# Mutating a nanobody against an AlpA family regulator

A tryptophan was the only aromatic residue in this binding site, set on a helix among alanines, a valine and several polar side chains. The target was an AlpA family transcriptional regulator from Planctomycetota, possibly just one domain of it, and the binder was a 117-residue nanobody. All structures and binding outcomes here were predictions, with no experimental measurements behind them.

Target sequence: MAETLSPLMIDASEAARLIGVSKATWARMDSAGKVPAPVRLSAGCIRWRFAELSAWCAVGCPSRVEWEAANEQGGPPR

Starting nanobody: QVQLQESGGGLVQPGGSLRLSCAASGSIFSGSVMGWYRQAPGKQRELVAAILANGRAGYADSVKGRFTISRDNAKNTVYLQMNSLKPEDTAVYYCTAFRLSTGAEYWGQGTQVTVSS

Numbering is sequential along each chain, not by an antibody scheme. Mutations always belong to the binder. Each step was built on and compared with the best design so far, called the reference.

## Step 1: F98Q

F98, in CDR3, rested against target A51. Replacing it with glutamine was predicted to be neutral, and the reference stood. Q98 lay against target A51 and E52 and hydrogen-bonded to their backbone, so polar contacts may have made up for the lost ring.

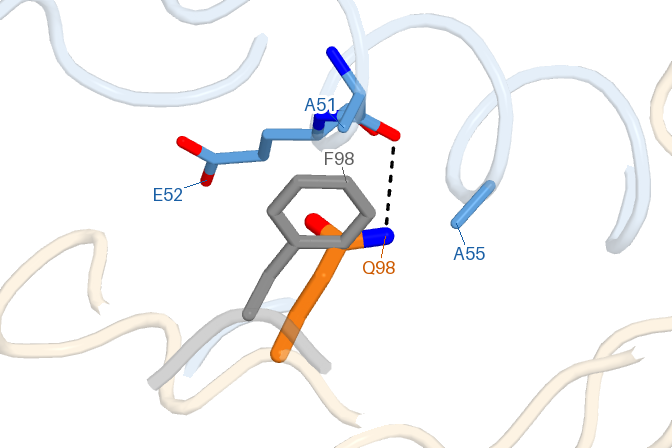
F98Q beside target A51, E52 and A55, with the old side chain gray, the new one orange and target residues blue. These views use one predicted model apiece and draw its polar contacts as dashes; a bond that most other predictions lack is treated as absent in the text.

## Step 2: V33P, N54S, A57T

V33, in CDR1, grazed target A55, W67 and N71. In CDR2, N54 lay against target A70 with a hydrogen bond between their backbones, and A57 brushed target V59. The combination was predicted to diminish binding and was dropped. No reliable pose emerged. Proline, which restricts the backbone and lacks an amide hydrogen, was a plausible culprit, but the mutations were not separated here.

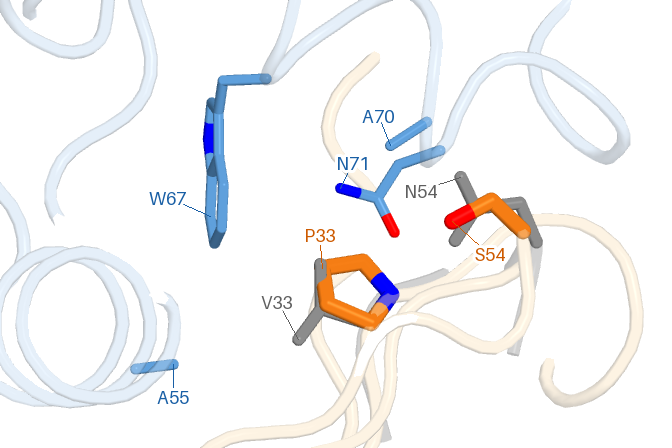
V33P and N54S with target A55, W67, A70 and N71.

## Step 3: Y59R

Y59, at the end of CDR2, made only glancing contact with target A58. Arginine was predicted to leave binding about the same and was not kept. Its contact was equally faint, suggesting that the new charge had no partner.

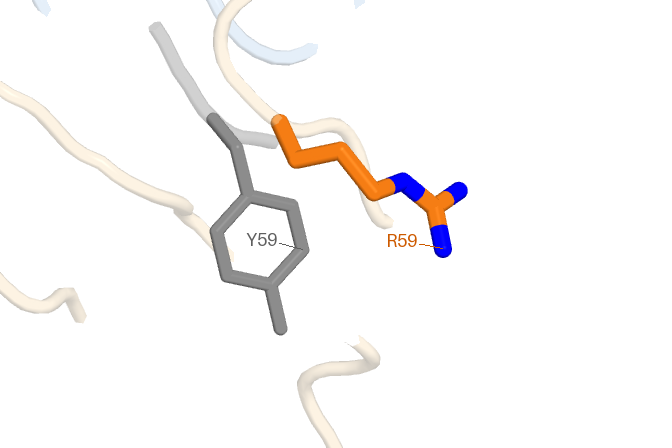
Y59R, with no target residue close enough to be drawn.

## Step 4: Y59F

This mutation removed only the hydroxyl from the tyrosine that skimmed target A58. The predicted effect was neutral, so tyrosine stayed. F59 skimmed the same alanine, and the hydroxyl apparently contributed little.

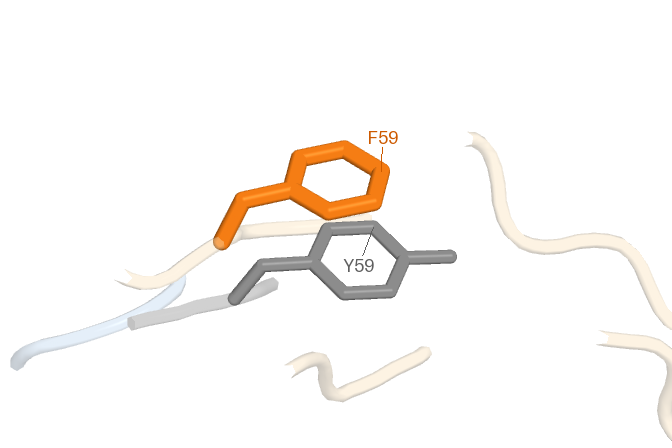
Y59F, shown without target residues because none lies near enough.

## Step 5: L52I, A57F, Y59D

L52, in CDR2, nestled against target V59, W67, A70 and N71, while A57 and Y59 lightly touched target V59 and A58, respectively. Together the mutations were predicted to be neutral and were set aside.

The pose shifted. I52 retained only target W67 and A70, and F57 and D59 remained marginal. Binder N54 stopped packing against target A70 but hydrogen-bonded to target E66, and binder R56 bonded to the backbone of target G60. New polar contacts may have offset the lost packing.

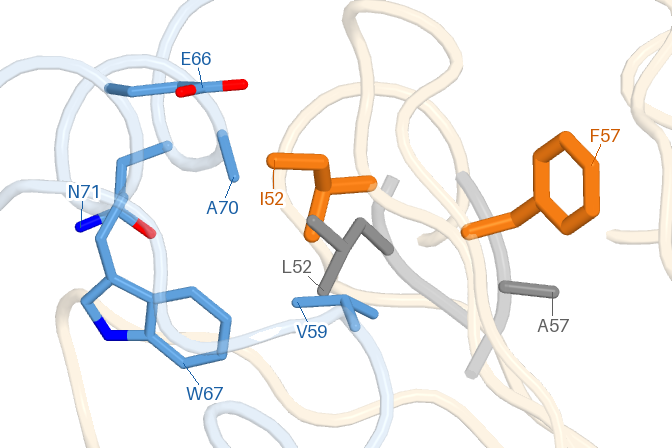
L52I and A57F with target V59, E66, W67, A70 and N71.

## Step 6: R56D, Y59S, F98Y

R56, in CDR2, hydrogen-bonded to the backbone of target V59, Y59 grazed target A58, and F98 met target A51. No appreciable change in binding was predicted, and the reference held. D56 lost the hydrogen bond, as expected of a side chain unable to donate one. However, S59 formed a backbone-to-backbone bond with target A58, and Y98 spread across target R49, A51 and E52. Gains and losses may have cancelled.

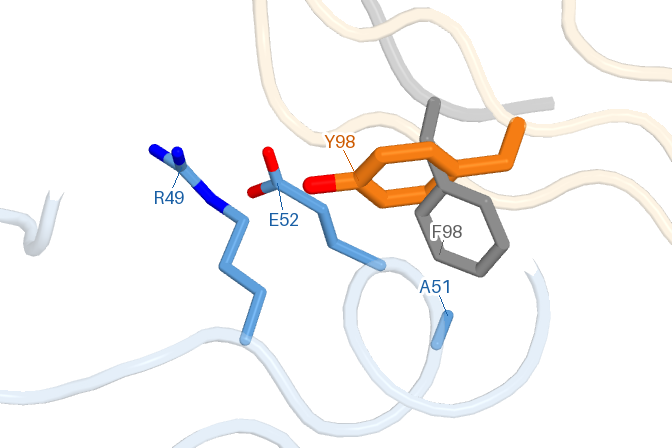
F98Y beside target R49, A51 and E52.

## Step 7: G31N, N54H, F98L

G31, in CDR1, brushed target N71 and Q73, N54 held target A70, and F98 leaned on target A51. This set was predicted to be neutral and was not adopted.

H54 preserved the contacts with target A70 and added hydrogen bonds to the backbone of target A69 and E72. Binder A53 also gained a backbone bond to target A70. L98 covered target A51 and E52, while N31 stayed peripheral. The contacts did not explain why the extra bonds brought no gain.

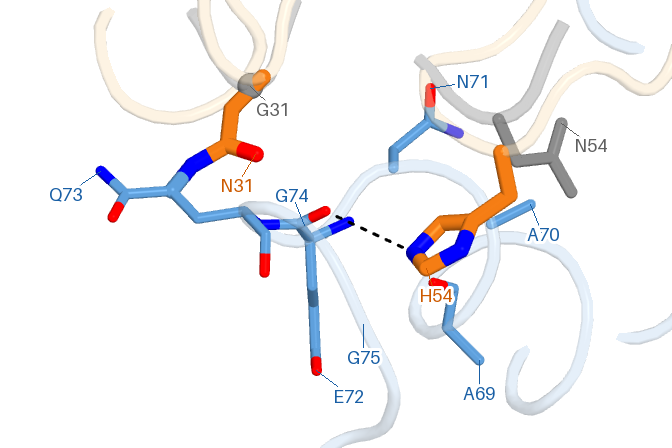
N54H and G31N along the target stretch from A69 to G75.

## Step 8: Y59M

Flexible methionine replaced the tyrosine at the edge of target A58. Predicted binding was essentially unchanged, and the mutation was left behind. M59 hardly reached the target either. Elsewhere, binder A53 made a backbone bond with target A70 and binder E105 met target A51, without evident benefit.

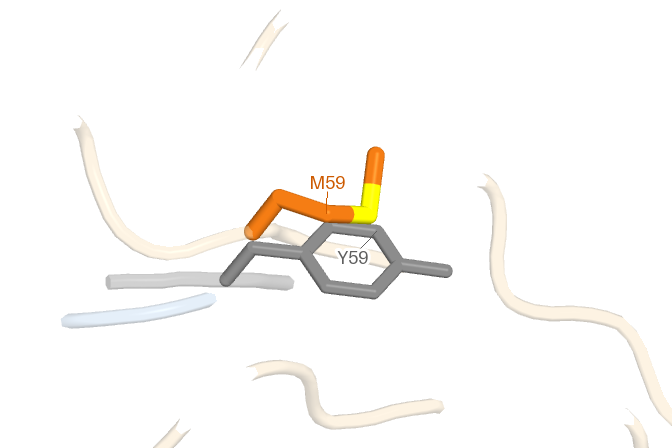
Y59M, with no target residue within drawing distance.

## Step 9: A53S

A53, in CDR2, sat against target N71. Serine was predicted to be neutral, so alanine remained. S53 lay against target Q73 instead, seemingly trading one modest contact for another without using its hydroxyl to bond to the target.

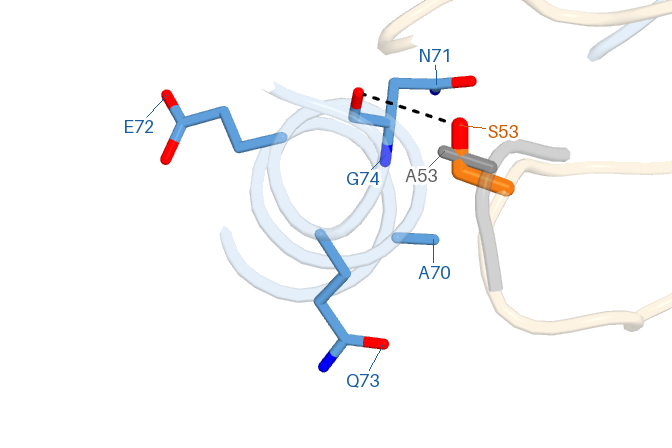
A53S near target A70, N71, E72, Q73 and G74.

## Step 10: V33I

V33 only just reached target A55, W67 and N71. Isoleucine was predicted to boost binding, and this variant became the reference. I33 packed properly against the same residues. Its extra carbon probably filled a gap beside the tryptophan while retaining valine's branched, hydrophobic character.

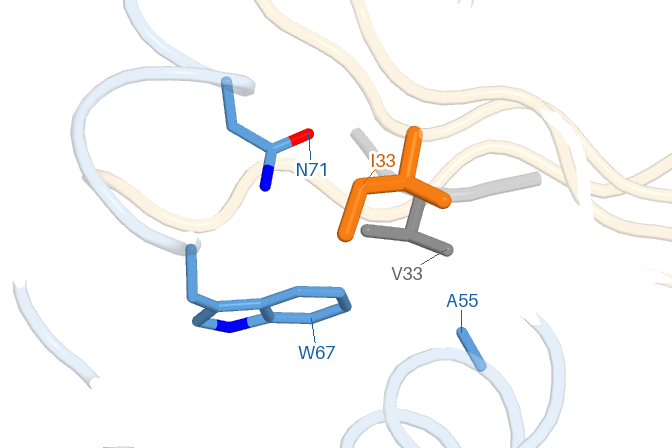
V33I facing target A55, W67 and N71.

## Step 11: N54R, G58S, F98L

N54 was bonded to the backbone of target A70, G58 in CDR2 skimmed target A58 and V59, and F98 now rested on target R49 and E52. The trio was predicted to be strongly deleterious and was discarded. The complex could not be modelled with confidence. Since F98L had been tolerated in step 7, suspicion fell on the long, charged R54 or on the loss of a glycine that may have allowed a close approach.

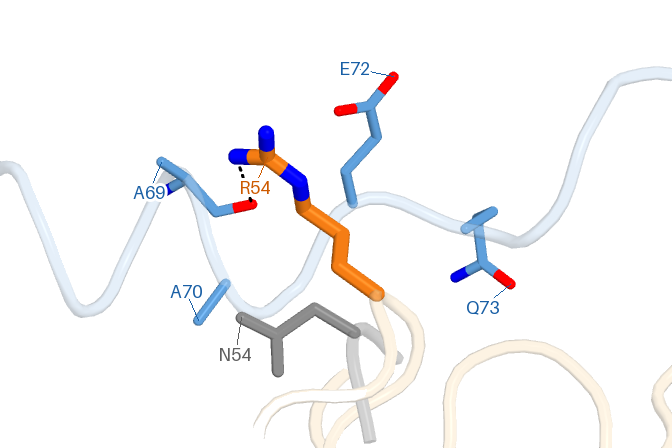
N54R near target A69, A70, E72 and Q73.

## Step 12: I33P

I33 was seated against target A55, W67 and N71. With proline there, binding was predicted to diminish, and isoleucine was retained. As in step 2, no dependable pose was found, but this time proline was the only change. It probably both removed packing and distorted the local backbone.

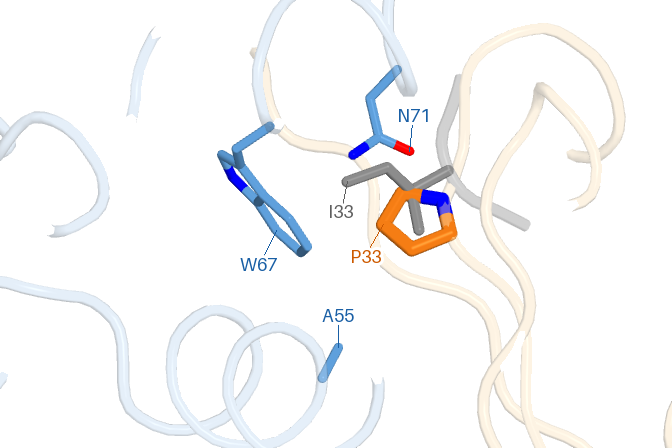
I33P beside target A55, W67 and N71.

## Step 13: G31K, A53P, Y59A

G31 lightly touched target N71 and G74, A53 lay against target N71 and Q73, and Y59 grazed target A58. The combination was predicted to be beneficial and became the new reference.

P53 kept alanine's contacts, K31 brushed target G75 and P76, and A59 formed a backbone-to-backbone bond with target A58. Proline may have stiffened CDR2 in a useful shape, and a small residue 59 may have let the backbones approach, as with serine in step 6. No mutation could be credited individually.

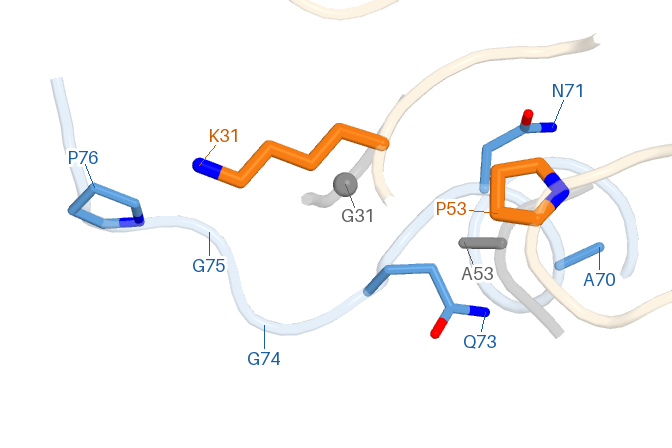
A53P and G31K with target A70, N71, Q73, G74, G75 and P76.

## Step 14: A50D, F98H, G103S

A50, in CDR2, sat against target A55. In CDR3, F98 covered target R49, A51 and E52, and G103 just reached target R49. These mutations were predicted to diminish binding sharply and were rejected. No credible pose remained. Forcing a charged aspartate against the target's alanine was a likely cause, though the other changes could have contributed.

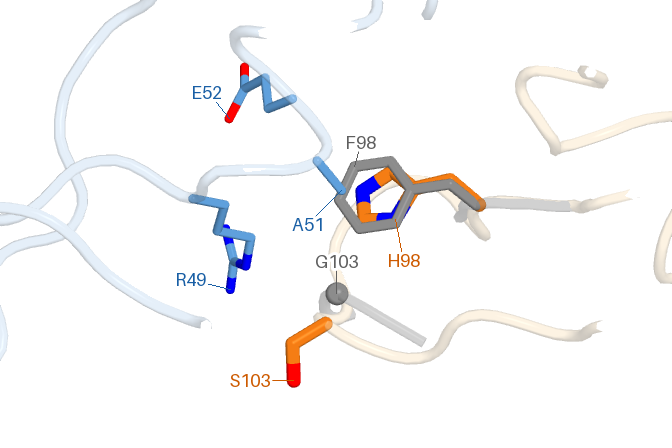
F98H and G103S laid onto the earlier design's pose, beside target R49, A51 and E52.

## Step 15: N54F, G58V, G103E

N54 lay bonded to target A70, G58 skimmed target A58 and V59, and G103 brushed target R49. A strongly deleterious effect was predicted, leaving the reference in place. The variant had no trustworthy pose. As in step 11, positions 54 and 58 had changed together. Histidine's earlier fit at 54 argued against bulk alone there, so crowding at 58 was plausible but unproven.

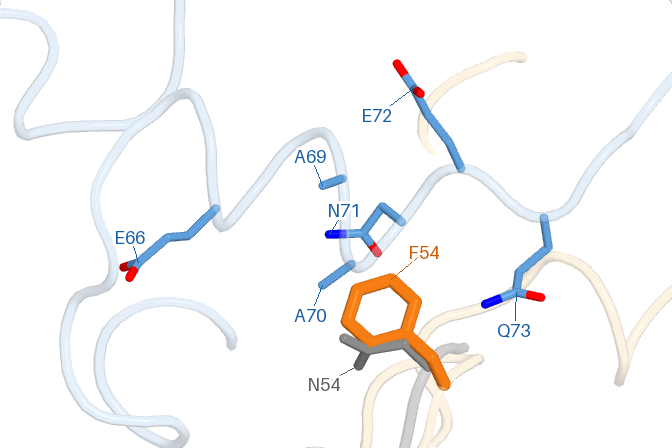
N54F laid onto the earlier design's pose, near target E66 and A69 through Q73.

## Step 16: A57K, F98M, E105K

A57 grazed target V59, F98 spanned target R49, A51 and E52, and E105 in CDR3 lightly touched target A51. The set was predicted to be deleterious and was not carried forward. M98 kept target A51 and E52 but lost R49, K105 settled against target A51, and K57 stayed marginal. Neither lysine found a salt bridge, and added positive charge near target R49 may have been unfavorable.

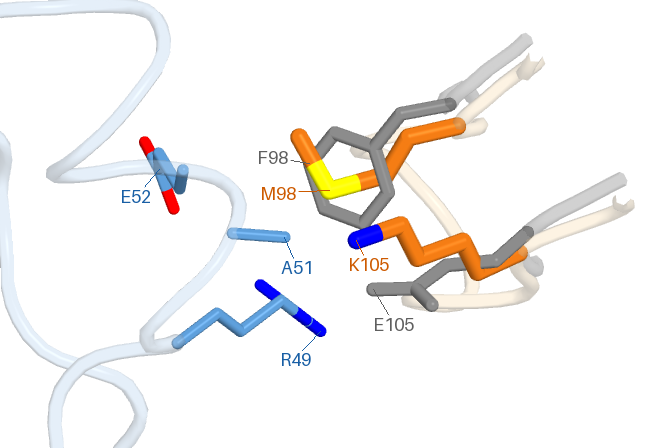
F98M and E105K with target R49, A51 and E52.

## Step 17: F98Q, R99K, L100T

In CDR3, F98 lay across target R49, A51 and E52, R99 had no persistent target contact, and L100 touched target E52, W67 and N71. Changing all three was predicted to boost binding, and the variant took over as the reference.

Q98 hydrogen-bonded to the backbone of target A51 and E52, T100 touched only target E52, and K99 still had no steady partner. Binder A59 lost its backbone bond to target A58. More polar residues may have suited the surroundings of the target's glutamate, but F98Q alone had been neutral in step 1, and the contacts did not fully explain the gain.

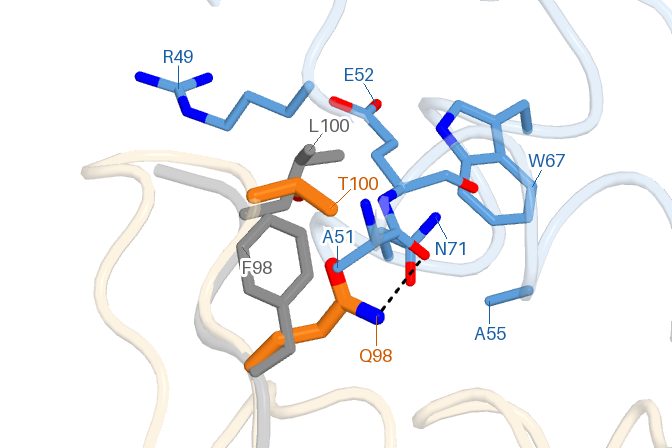
F98Q and L100T with target R49, A51, E52, A55, W67 and N71.

## Step 18: Q98L

Q98 touched target A51 and bonded to the backbone of target A51 and E52. Leucine was predicted to be neutral, so glutamine stayed. L98 exchanged the hydrogen bonds for packing against both residues, suggesting that either kind of contact could serve.

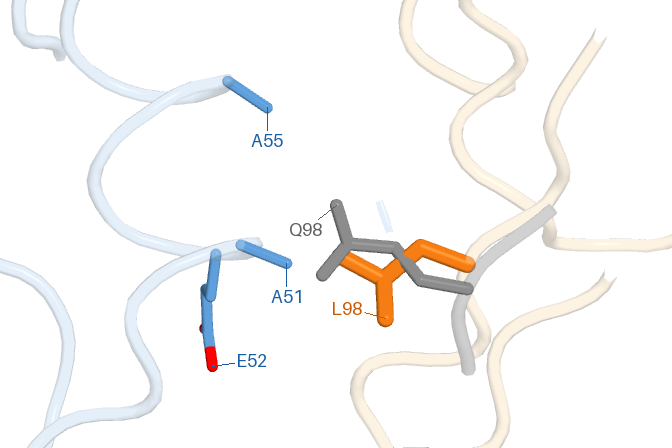
Q98L beside target A51, E52 and A55.

## The final design

The best design was that of step 17, carrying G31K, V33I, A53P, Y59A, F98Q, R99K and L100T. It was predicted to bind far better than the start, with moderate confidence in the modelled interface.

Final nanobody: QVQLQESGGGLVQPGGSLRLSCAASGSIFSKSIMGWYRQAPGKQRELVAAILPNGRAGAADSVKGRFTISRDNAKNTVYLQMNSLKPEDTAVYYCTAQKTSTGAEYWGQGTQVTVSS

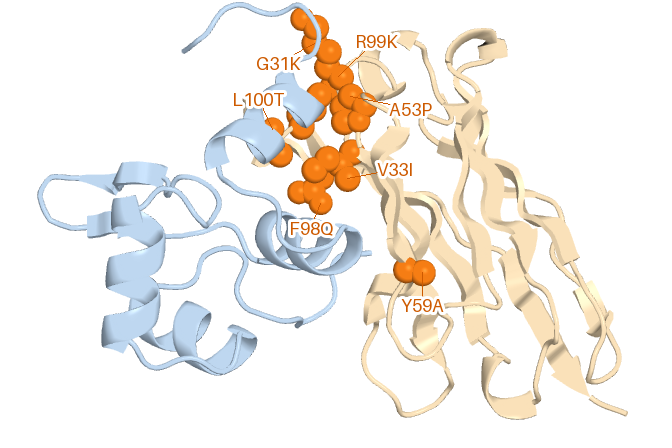
The whole final complex, with the target pale blue, the binder pale orange and side chains that differ from the start as orange spheres.

## What the predictions favored

The predictions favored hydrophobic packing around target W67, A55 and V59. Binder I33, the only gain traced to a single mutation, filled in beside the tryptophan, with L52 alongside and the small A50 against target A55. Framework L47 met target S54, and framework R45 formed a salt bridge with target E3, though neither was varied.

Around that core, the favored design placed P53 against target N71 and hydrogen-bonded to the target's backbone: binder N54 to A70, R56 to V59, and Q98 to A51 and E52. Position 98 accepted glutamine or leucine, and the small, polar T100 fitted beside target E52. Position 59 tolerated varied side chains.

The clearest thing to avoid was proline at binder position 33. On evidence from combined mutations only, the predictions also disfavored aspartate at 50, lysines at 57 and 105, arginine or phenylalanine at 54, and replacing the glycines at 58 and 103.